Engineer: An exposed phenylalanine sits among the strands of this target, a GNAT family N-acetyltransferase from Alphaproteobacteria, and a nanobody is modelled over it.

The target sequence is: MPTLQELRQKVDLELAGGWRVTVAVRENDVVGFVAMKPNEAVLNELFVRPEAIGSGVGQALLAHAKAVMPAGFTLFTRSANARARRFYENAGLIVLRQAAHPRTGEPVTYYRWNAP

The starting nanobody is: QVQLVETGGGLVQAGGSLRLSCAASGRDIFIVAMAWFRQAPGTEREFVALIFLLGGTEYADSVKGRFVISRDNDKNMAYLQMNSLKSEDTAIYYCGALIVTINKPTNKLEVKFYWGQGTQVTVSS

The two are predicted to dock like this:
């Protein structure tokens, strides 16, 4: 299982305020991270190294996001990213809507996790 | 040793465009996010734009719609395309990066925010 290292108490002037970033570490290698804006209830980005996919890193990072934002949160991913979409749906997130990415125009699917 | 080097600054007329580049280098680095900040004389350094590894971005309100941040993960590069420049955009622009490194003698993982030296952008009326 990866070790999660949270970047709490990071200097806000280095990043825009309100971000929380947690890094997943395995055997002194970064294997993923999650970037969140808890005050807006948003999971901005969840990354897992390709070679660590299927090893539980994504599940650990998502469980961490649920703990940080226990009232729920939203995210989006590319509509064509079938792996990410299945991952989020299997983890209990529901489709909110589909839209065009505001910057790229690429189809994206928005999800919400509702607190149990 | 982690190093960030900015290029692309210069003098440009209002309404013009400029593209800044930032190259990150170092051994065994993992770059979580790259960002641009700026500082005009007599002011505090202010956030301009940020981009995470998979393309998630954030912009200061003052530059939304005019500036575009991007990155090339294979080259450890970030870029800031600045369009419709105004005199109030005049500043020293700093590249920043949130980077994870491994201290190999101790096997300790360190997460730090690193700064470049800055590049001057001057927008004339």
């Amino acid at each position: 299982m990866p070790t999660l290292q949270e970047l709490r108490q990071k200097v806000d002037l280095e990043l825009a305020g309100g971000w929380r970033v947690t890094v997943a570490v395995r055997e002194n290698d970064v294997v993923g991270f999650v970037a969140m804006k808890p005050n807006e209830a948003v999971l901005n980005e969840l990354f897992v190294r390709p070679e660590a996919i299927g090893s539980g890193v994504g599940q650990a990072l998502l469980a961490h996001a649920k703990a940080v934002m226990p009232a729920g949160f939203t995210l989006f991913t590319r509509s064509a990213n079938a792996r990410a979409r299945r991952f989020y749906e299997n983890a209990g997130l529901i489709v909110l809507r589909q839209a065009a990415h505001p910057r790229t125009g690429e189809p994206v699917t928005y999800y919400r996790w509702n607190a149990p | 040793q982690v190093q960030l080097v900015e290029t692309g600054g210069g003098l440009v007329q209002a309404g013009g465009s400029l593209r800044l580049s930032c190259a990150a280098s170092g051994r065994d680095i993992f770059i979580v996010a790259m960002a641009w900040f700026r500082q005009a004389p007599g002011t505090e350094r202010e956030f301009v734009a940020l981009i995470f590894l998979l393309g998630g971005t954030e912009y200061a309100d003052s530059v939304k719609g005019r500036f575009v941040i991007s990155r090339d993960n294979d080259k450890n590069m970030a870029y800031l395309q600045m369009n419709s420049l105004k005199s109030e955009d005049t500043a020293i622009y700093y590249c920043g990066a949130l980077i994870v490194t491994i201290n190999k003698p101790t096997n300790k993982l360190e997460v730090k925010f690193y700064w470049g030296q800055g590049t001057q952008v001057t927008v004339s009326s």

How do they meet?

Analyst: That residue is target Phe33, numbering each chain sequentially rather than by an antibody scheme. The binder's CDR1 and CDR2 cover it, and the CDR2 backbone hydrogen-bonds to target Glu45. CDR3 reaches target Leu7, Leu15, Val25 and Val30. All structures and binding effects here come from computation, not measurement.

Engineer: Each step builds on the best so far, the working design. Does Val32→Gln in CDR1 leave binding unchanged?

Analyst: No, predicted binding goes down sharply. Binder Val32 rests against target Phe33, and with glutamine the nanobody has no reliable placement. A polar amide is probably a poor partner for that ring.

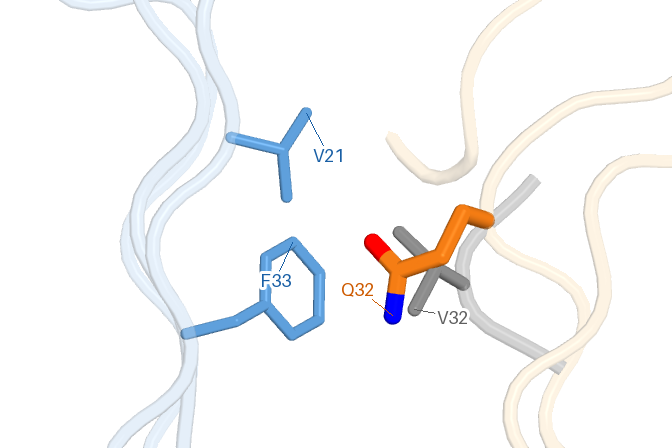
Val32→Gln beside target Val21 and Phe33, with the old side chain gray, the new one orange and target residues blue. Dashes in these pictures mark polar contacts in a single prediction; the description keeps to bonds found in a majority of the models.

Engineer: Would Leu54→Asn in CDR2 make the binder better?

Analyst: Probably not; it looks far worse. Leucine lies against target Glu45 and Phe47. Asparagine keeps the Glu45 contact and backbone hydrogen bond but loses Phe47, and binder Leu53 loses its own bond to Glu45. Binder Asn107 picks up target Asn28, apparently too little to make up for these losses.

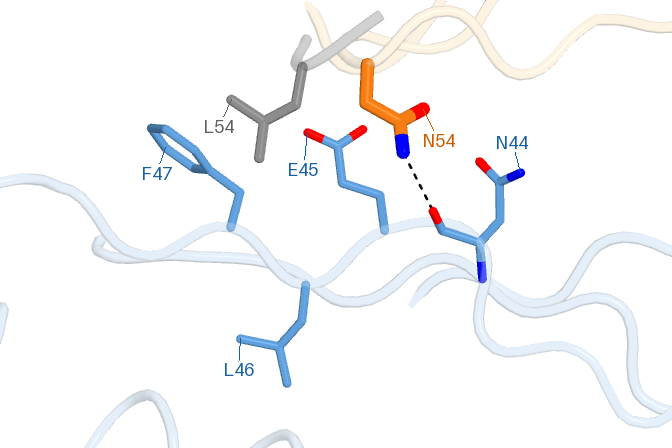
Leu54→Asn with target Asn44, Glu45, Leu46 and Phe47.

Engineer: Is Leu53→Gly in CDR2 likely to hurt the interaction?

Analyst: Yes, it likely hurts a great deal. Leucine spans target Phe33 and Phe47 while its backbone bonds to Glu45. With glycine, no dependable binding arrangement emerges. Removing the side chain probably both uncovers the rings and loosens the loop.

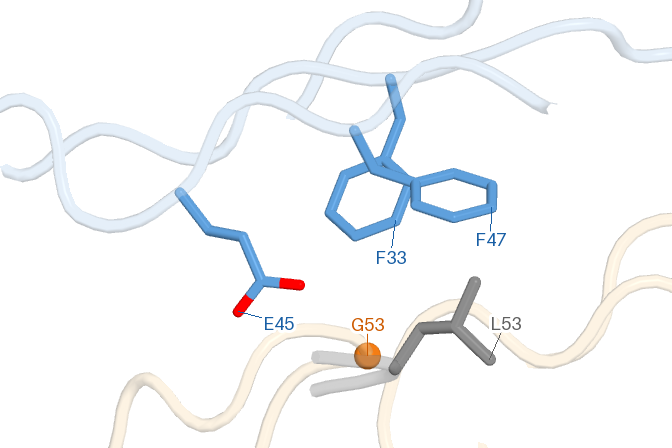
Leu53→Gly with target Phe33, Glu45 and Phe47.

Engineer: Say whether Phe113→Asn in CDR3 hurts or helps binding.

Analyst: Neither, by prediction. Phenylalanine leans on target Glu14 and Leu15, whereas asparagine only grazes Lys10 and Asp12. Binder Gly55 gains a backbone hydrogen bond to target Arg103. Either the ring contributes little or that bond offsets its loss. The working design keeps Phe113.

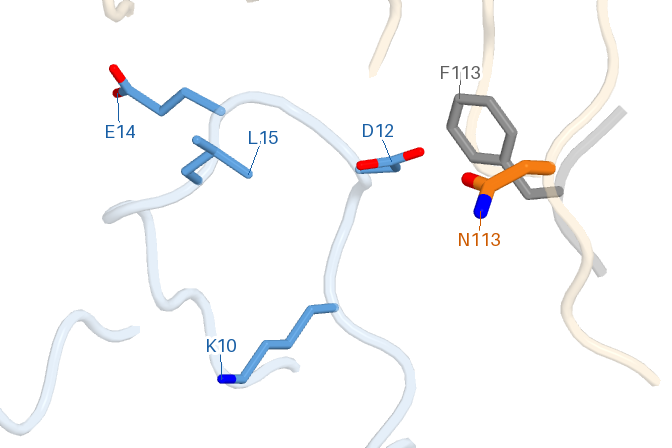
Phe113→Asn near target Lys10, Asp12, Glu14 and Leu15.

Engineer: Is Val100→Leu in CDR3 expected to increase affinity?

Analyst: No; a large decrease is expected. Binder Val100 sits against target Val30, and the leucine variant cannot be placed with confidence. Both side chains are hydrophobic, so shape is the likely problem: there may be no room for a longer one.

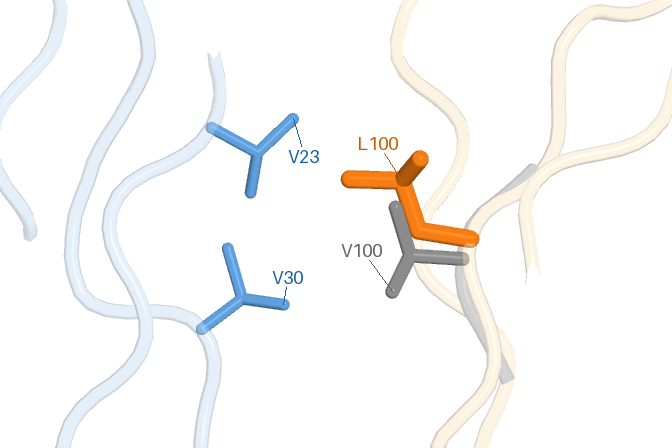
Val100→Leu beside target Val23 and Val30.

Engineer: Would Val32→Ile in CDR1 be a gain or a loss for binding?

Analyst: A predicted gain. Isoleucine keeps valine's contact with target Phe33 and also reaches Val21. Its extra carbon seems to fill hydrophobic space, which would also explain why polar glutamine fares badly here. Ile32 enters the working design.

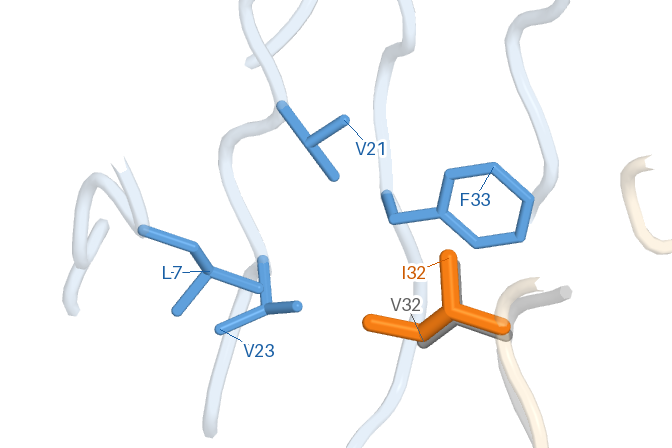
Val32→Ile among target Leu7, Val21, Val23 and Phe33.

Engineer: Does Phe30→Asp in CDR1 leave binding unchanged?

Analyst: No, computed binding drops steeply. Binder Phe30 nestles among target Val30, Phe33, Phe47 and Arg49, and with aspartate the complex has no well-defined arrangement. An acid could in principle pair with the arginine, but this mostly nonpolar patch probably needs a broad hydrophobic surface.

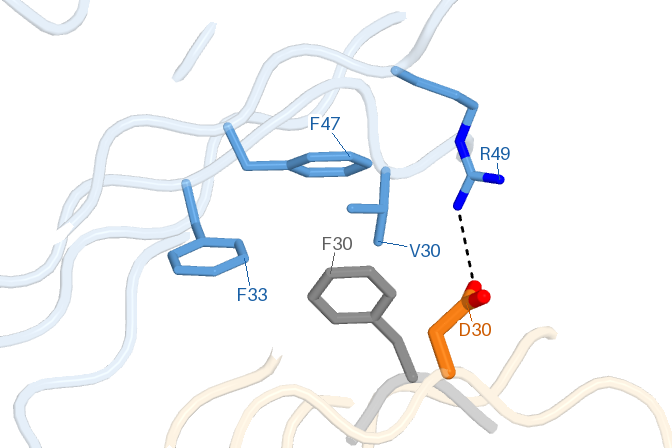
Phe30→Asp among target Val30, Phe33, Phe47 and Arg49.

Engineer: Would Leu109→Val in CDR3 make the binder better?

Analyst: Probably not; it looks unchanged. Valine keeps leucine's contact with target Val25 and adds Gln5, while binder Lys104 gains a salt bridge to target Asp29. The added contacts bring no evident benefit, so Leu109 stays.

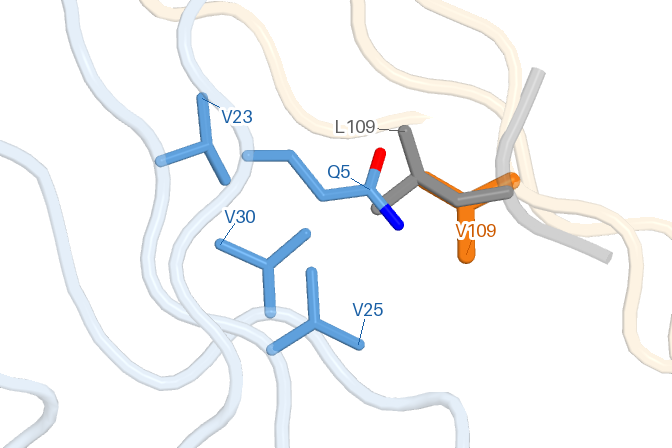
Leu109→Val with target Gln5, Val23, Val25 and Val30.

Engineer: Is Leu53→Asn in CDR2 likely to hurt the interaction?

Analyst: Yes, it likely hurts badly. Asparagine still touches target Phe33 and Phe47 and makes a backbone hydrogen bond to Glu45, and binder Tyr59 gains contact with target Arg103. The contacts alone don't explain the drop. Possibly the amide gives up its water to sit against rings that offer little in return.

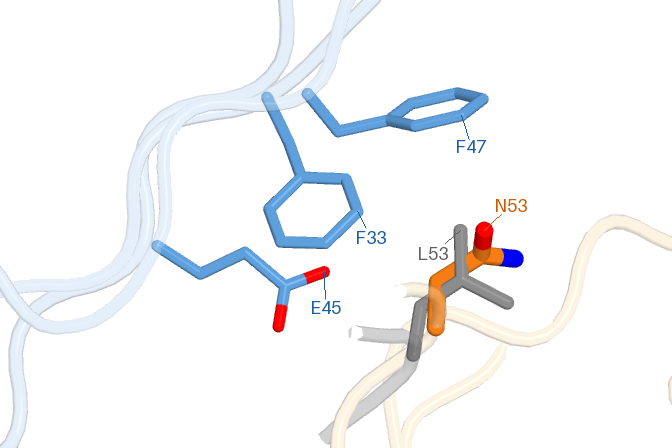
Leu53→Asn beside target Phe33, Glu45 and Phe47.

Engineer: Say whether Gly56→Thr in CDR2 hurts or helps binding.

Analyst: It helps, and the predicted effect is large. Glycine offers only a backbone hydrogen bond to target Glu45. Threonine keeps that and adds hydrogen bonds to Glu45 and to the backbone of target Asn44. Its hydroxyl appears well matched to this polar spot, and its branched side chain may also steady the loop. Thr56 joins Ile32 in the working design.

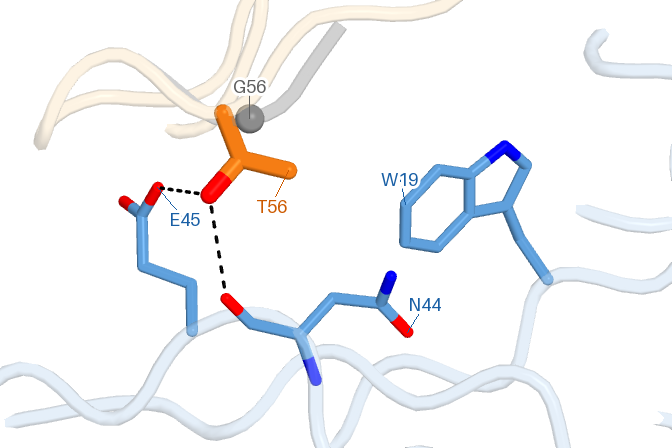
Gly56→Thr with target Trp19, Asn44 and Glu45.

Engineer: Is Val111→Met in CDR3 expected to increase affinity?

Analyst: No; essentially no change is expected. Valine and methionine both rest on target Leu7. The longer chain finds no new partner, which suggests that valine already covers what is available. Val111 stays.

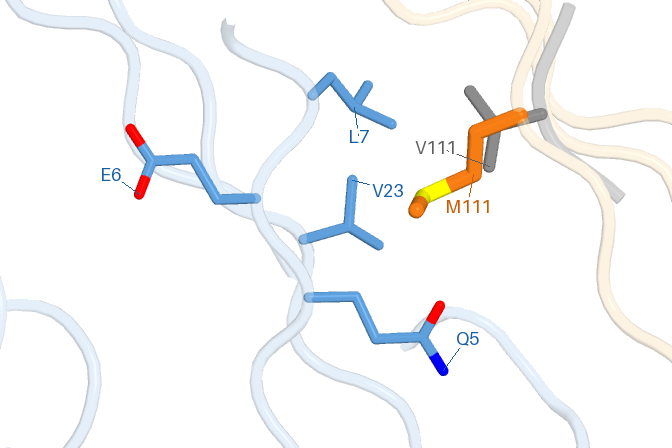
Val111→Met near target Gln5, Glu6, Leu7 and Val23.

Engineer: Would Glu58→Lys in CDR2 be a gain or a loss for binding?

Analyst: A predicted loss. Glutamate lies against target Trp19, hydrogen-bonds to it and forms a salt bridge with target Lys37. Lysine still touches Trp19 but loses both polar links, and its positive charge may be repelled by Lys37. Binder Phe52 also trades contact with target Val21 for Glu45.

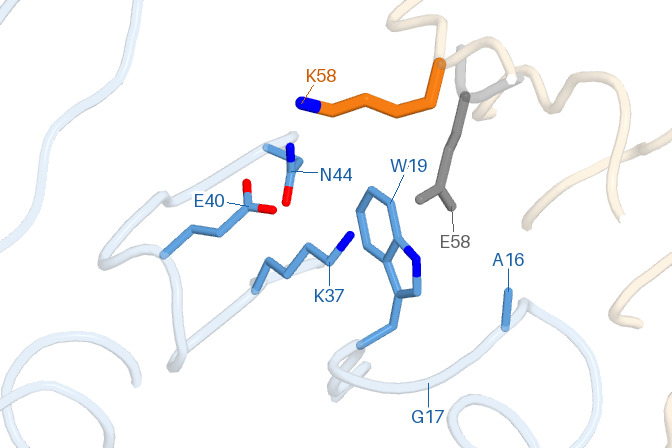
Glu58→Lys with nearby target residues including Trp19, Lys37 and Glu40.

Engineer: Does Ala33→Met in the binder's CDR1 leave binding unchanged?

Analyst: Yes, modelled binding is about the same. Alanine has no consistent contact with the target, while methionine reaches target Leu15. That touch may be too small to repay ordering a flexible side chain, and the mutation is not carried forward.

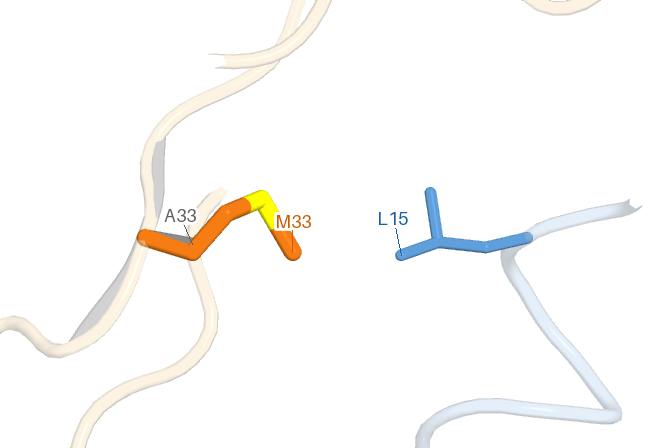
Ala33→Met beside target Leu15.

Engineer: Would Leu109→Met in CDR3 make the binder better?

Analyst: Probably not; it looks unchanged. Methionine meets target Val25 just as leucine does. Together with the valine step, this suggests a position that accepts hydrophobic side chains of several shapes. Leu109 remains.

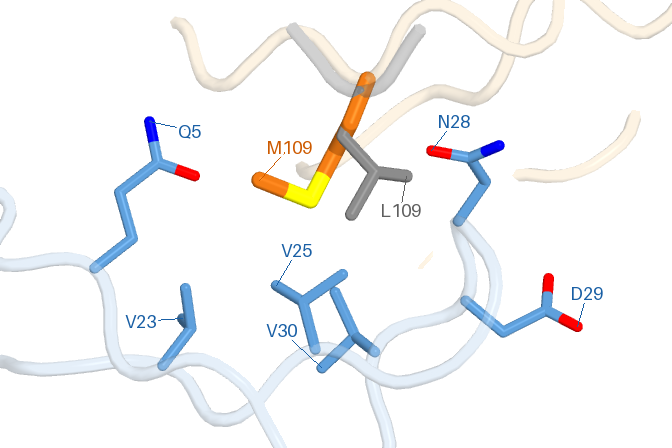
Leu109→Met with nearby target residues including Val23, Val25 and Val30.

Engineer: Is Thr57→Val in CDR2 likely to hurt the interaction?

Analyst: No, the interaction probably stays the same. Threonine only brushes target Arg103, and valine, with a methyl in place of the hydroxyl, settles against it more fully. Neither the hydroxyl nor the closer contact seems to matter much, so Thr57 stays.

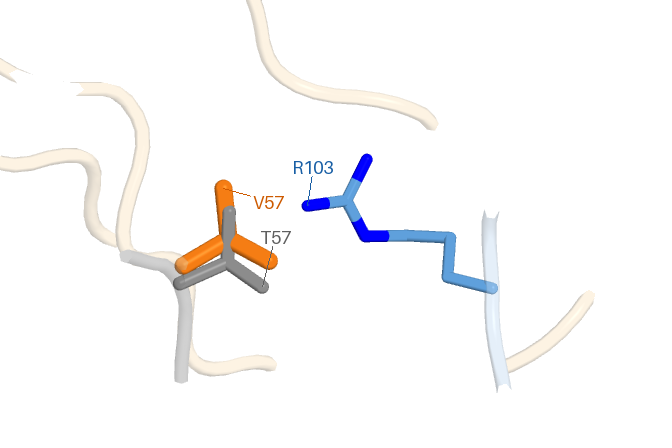
Thr57→Val beside target Arg103.

Engineer: Say whether Phe52→Asn in CDR2 hurts or helps binding.

Analyst: It hurts, severely by prediction. In the working design, Phe52 covers target Trp19, Val21 and Ala35. The asparagine variant finds no convincing position on the target, presumably because a small polar group cannot replace a ring across that hydrophobic surface.

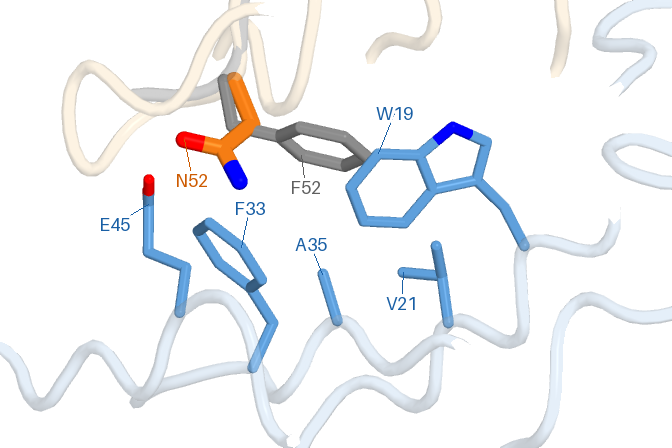
Phe52→Asn laid onto the earlier design's pose, with target Trp19, Val21, Phe33, Ala35 and Glu45.

Engineer: Is Phe30→Pro in CDR1 expected to increase affinity?

Analyst: No; a decrease is expected. Proline gives up target Val30, Phe33 and Phe47 and only skims Arg49, though binder Phe52 gains contact with target Glu45. As with aspartate, losing the ring is the likely cost. Proline may do less harm because it brings no charge.

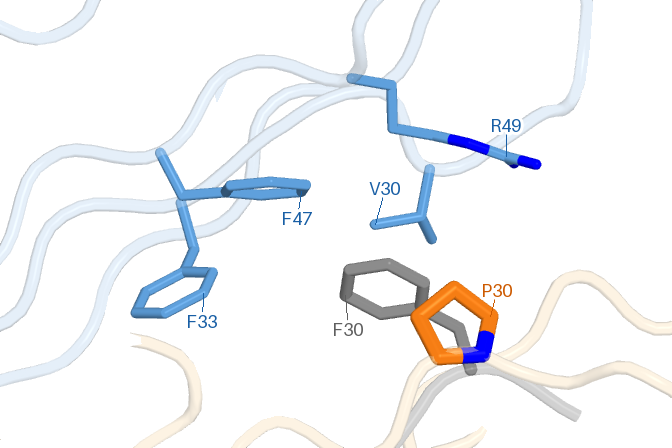
Phe30→Pro with target Val30, Phe33, Phe47 and Arg49.

Engineer: Would Leu53→Asp in CDR2 be a gain or a loss for binding?

Analyst: A large predicted loss. Aspartate keeps contact with target Phe33 but loses Phe47 and the backbone bond to Glu45, and the nanobody shifts on the target. A negative charge probably sits poorly beside aromatic rings and another acid. Glycine, asparagine and aspartate together point to a need for leucine's nonpolar bulk.

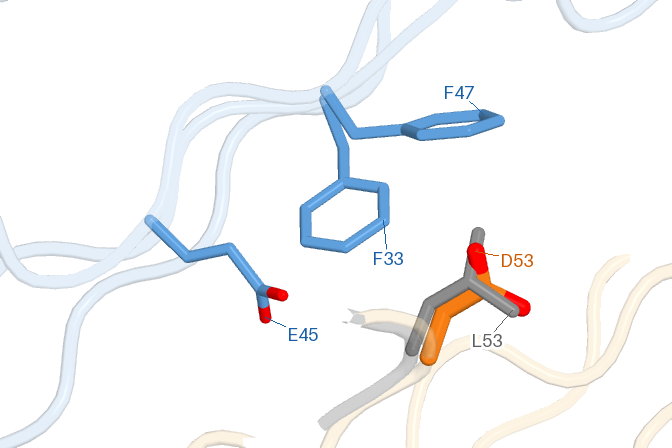
Leu53→Asp near target Phe33, Glu45 and Phe47.

Engineer: Which design comes out best?

Analyst: The one carrying Val32→Ile + Gly56→Thr. It is predicted to bind far better than the starting nanobody, and its interface is modelled with confidence.

Its sequence is: QVQLVETGGGLVQAGGSLRLSCAASGRDIFIIAMAWFRQAPGTEREFVALIFLLGTTEYADSVKGRFVISRDNDKNMAYLQMNSLKSEDTAIYYCGALIVTINKPTNKLEVKFYWGQGTQVTVSS

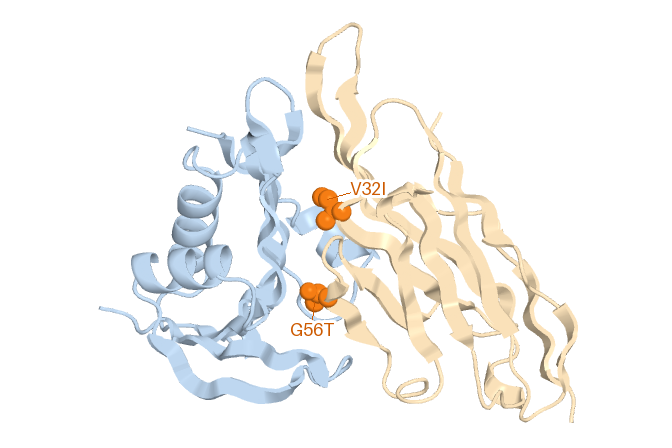
The whole final complex, with the target pale blue, the binder pale orange and the side chains from Val32→Ile + Gly56→Thr as orange spheres.

Engineer: What does this target want from a binder?

Analyst: The predictions favor hydrophobic cover over its strands, mainly from CDR1 and CDR2. That means an aromatic ring at binder position 30 and leucine at 53 against target Phe33 and Phe47, leucine at 54 against Phe47, and another ring at 52 over target Trp19, Val21 and Ala35. At binder position 32, isoleucine is preferred to valine, bridging target Val21 and Phe33. At 100, compact valine is strongly preferred to leucine.

Beside that patch, they favor matched polar groups: the CDR2 backbone bonded to target Glu45, threonine at binder position 56 bonding to target Asn44 and Glu45, and glutamate at 58 facing target Trp19 and Lys37. Binder positions 33, 57, 109, 111 and 113 tolerate the mutations tried but gain nothing from them.

The changes they disfavor are polar or charged side chains in the hydrophobic patch, loss of bulk at binder positions 30 or 53, extra length at 100, and a positive charge at 58.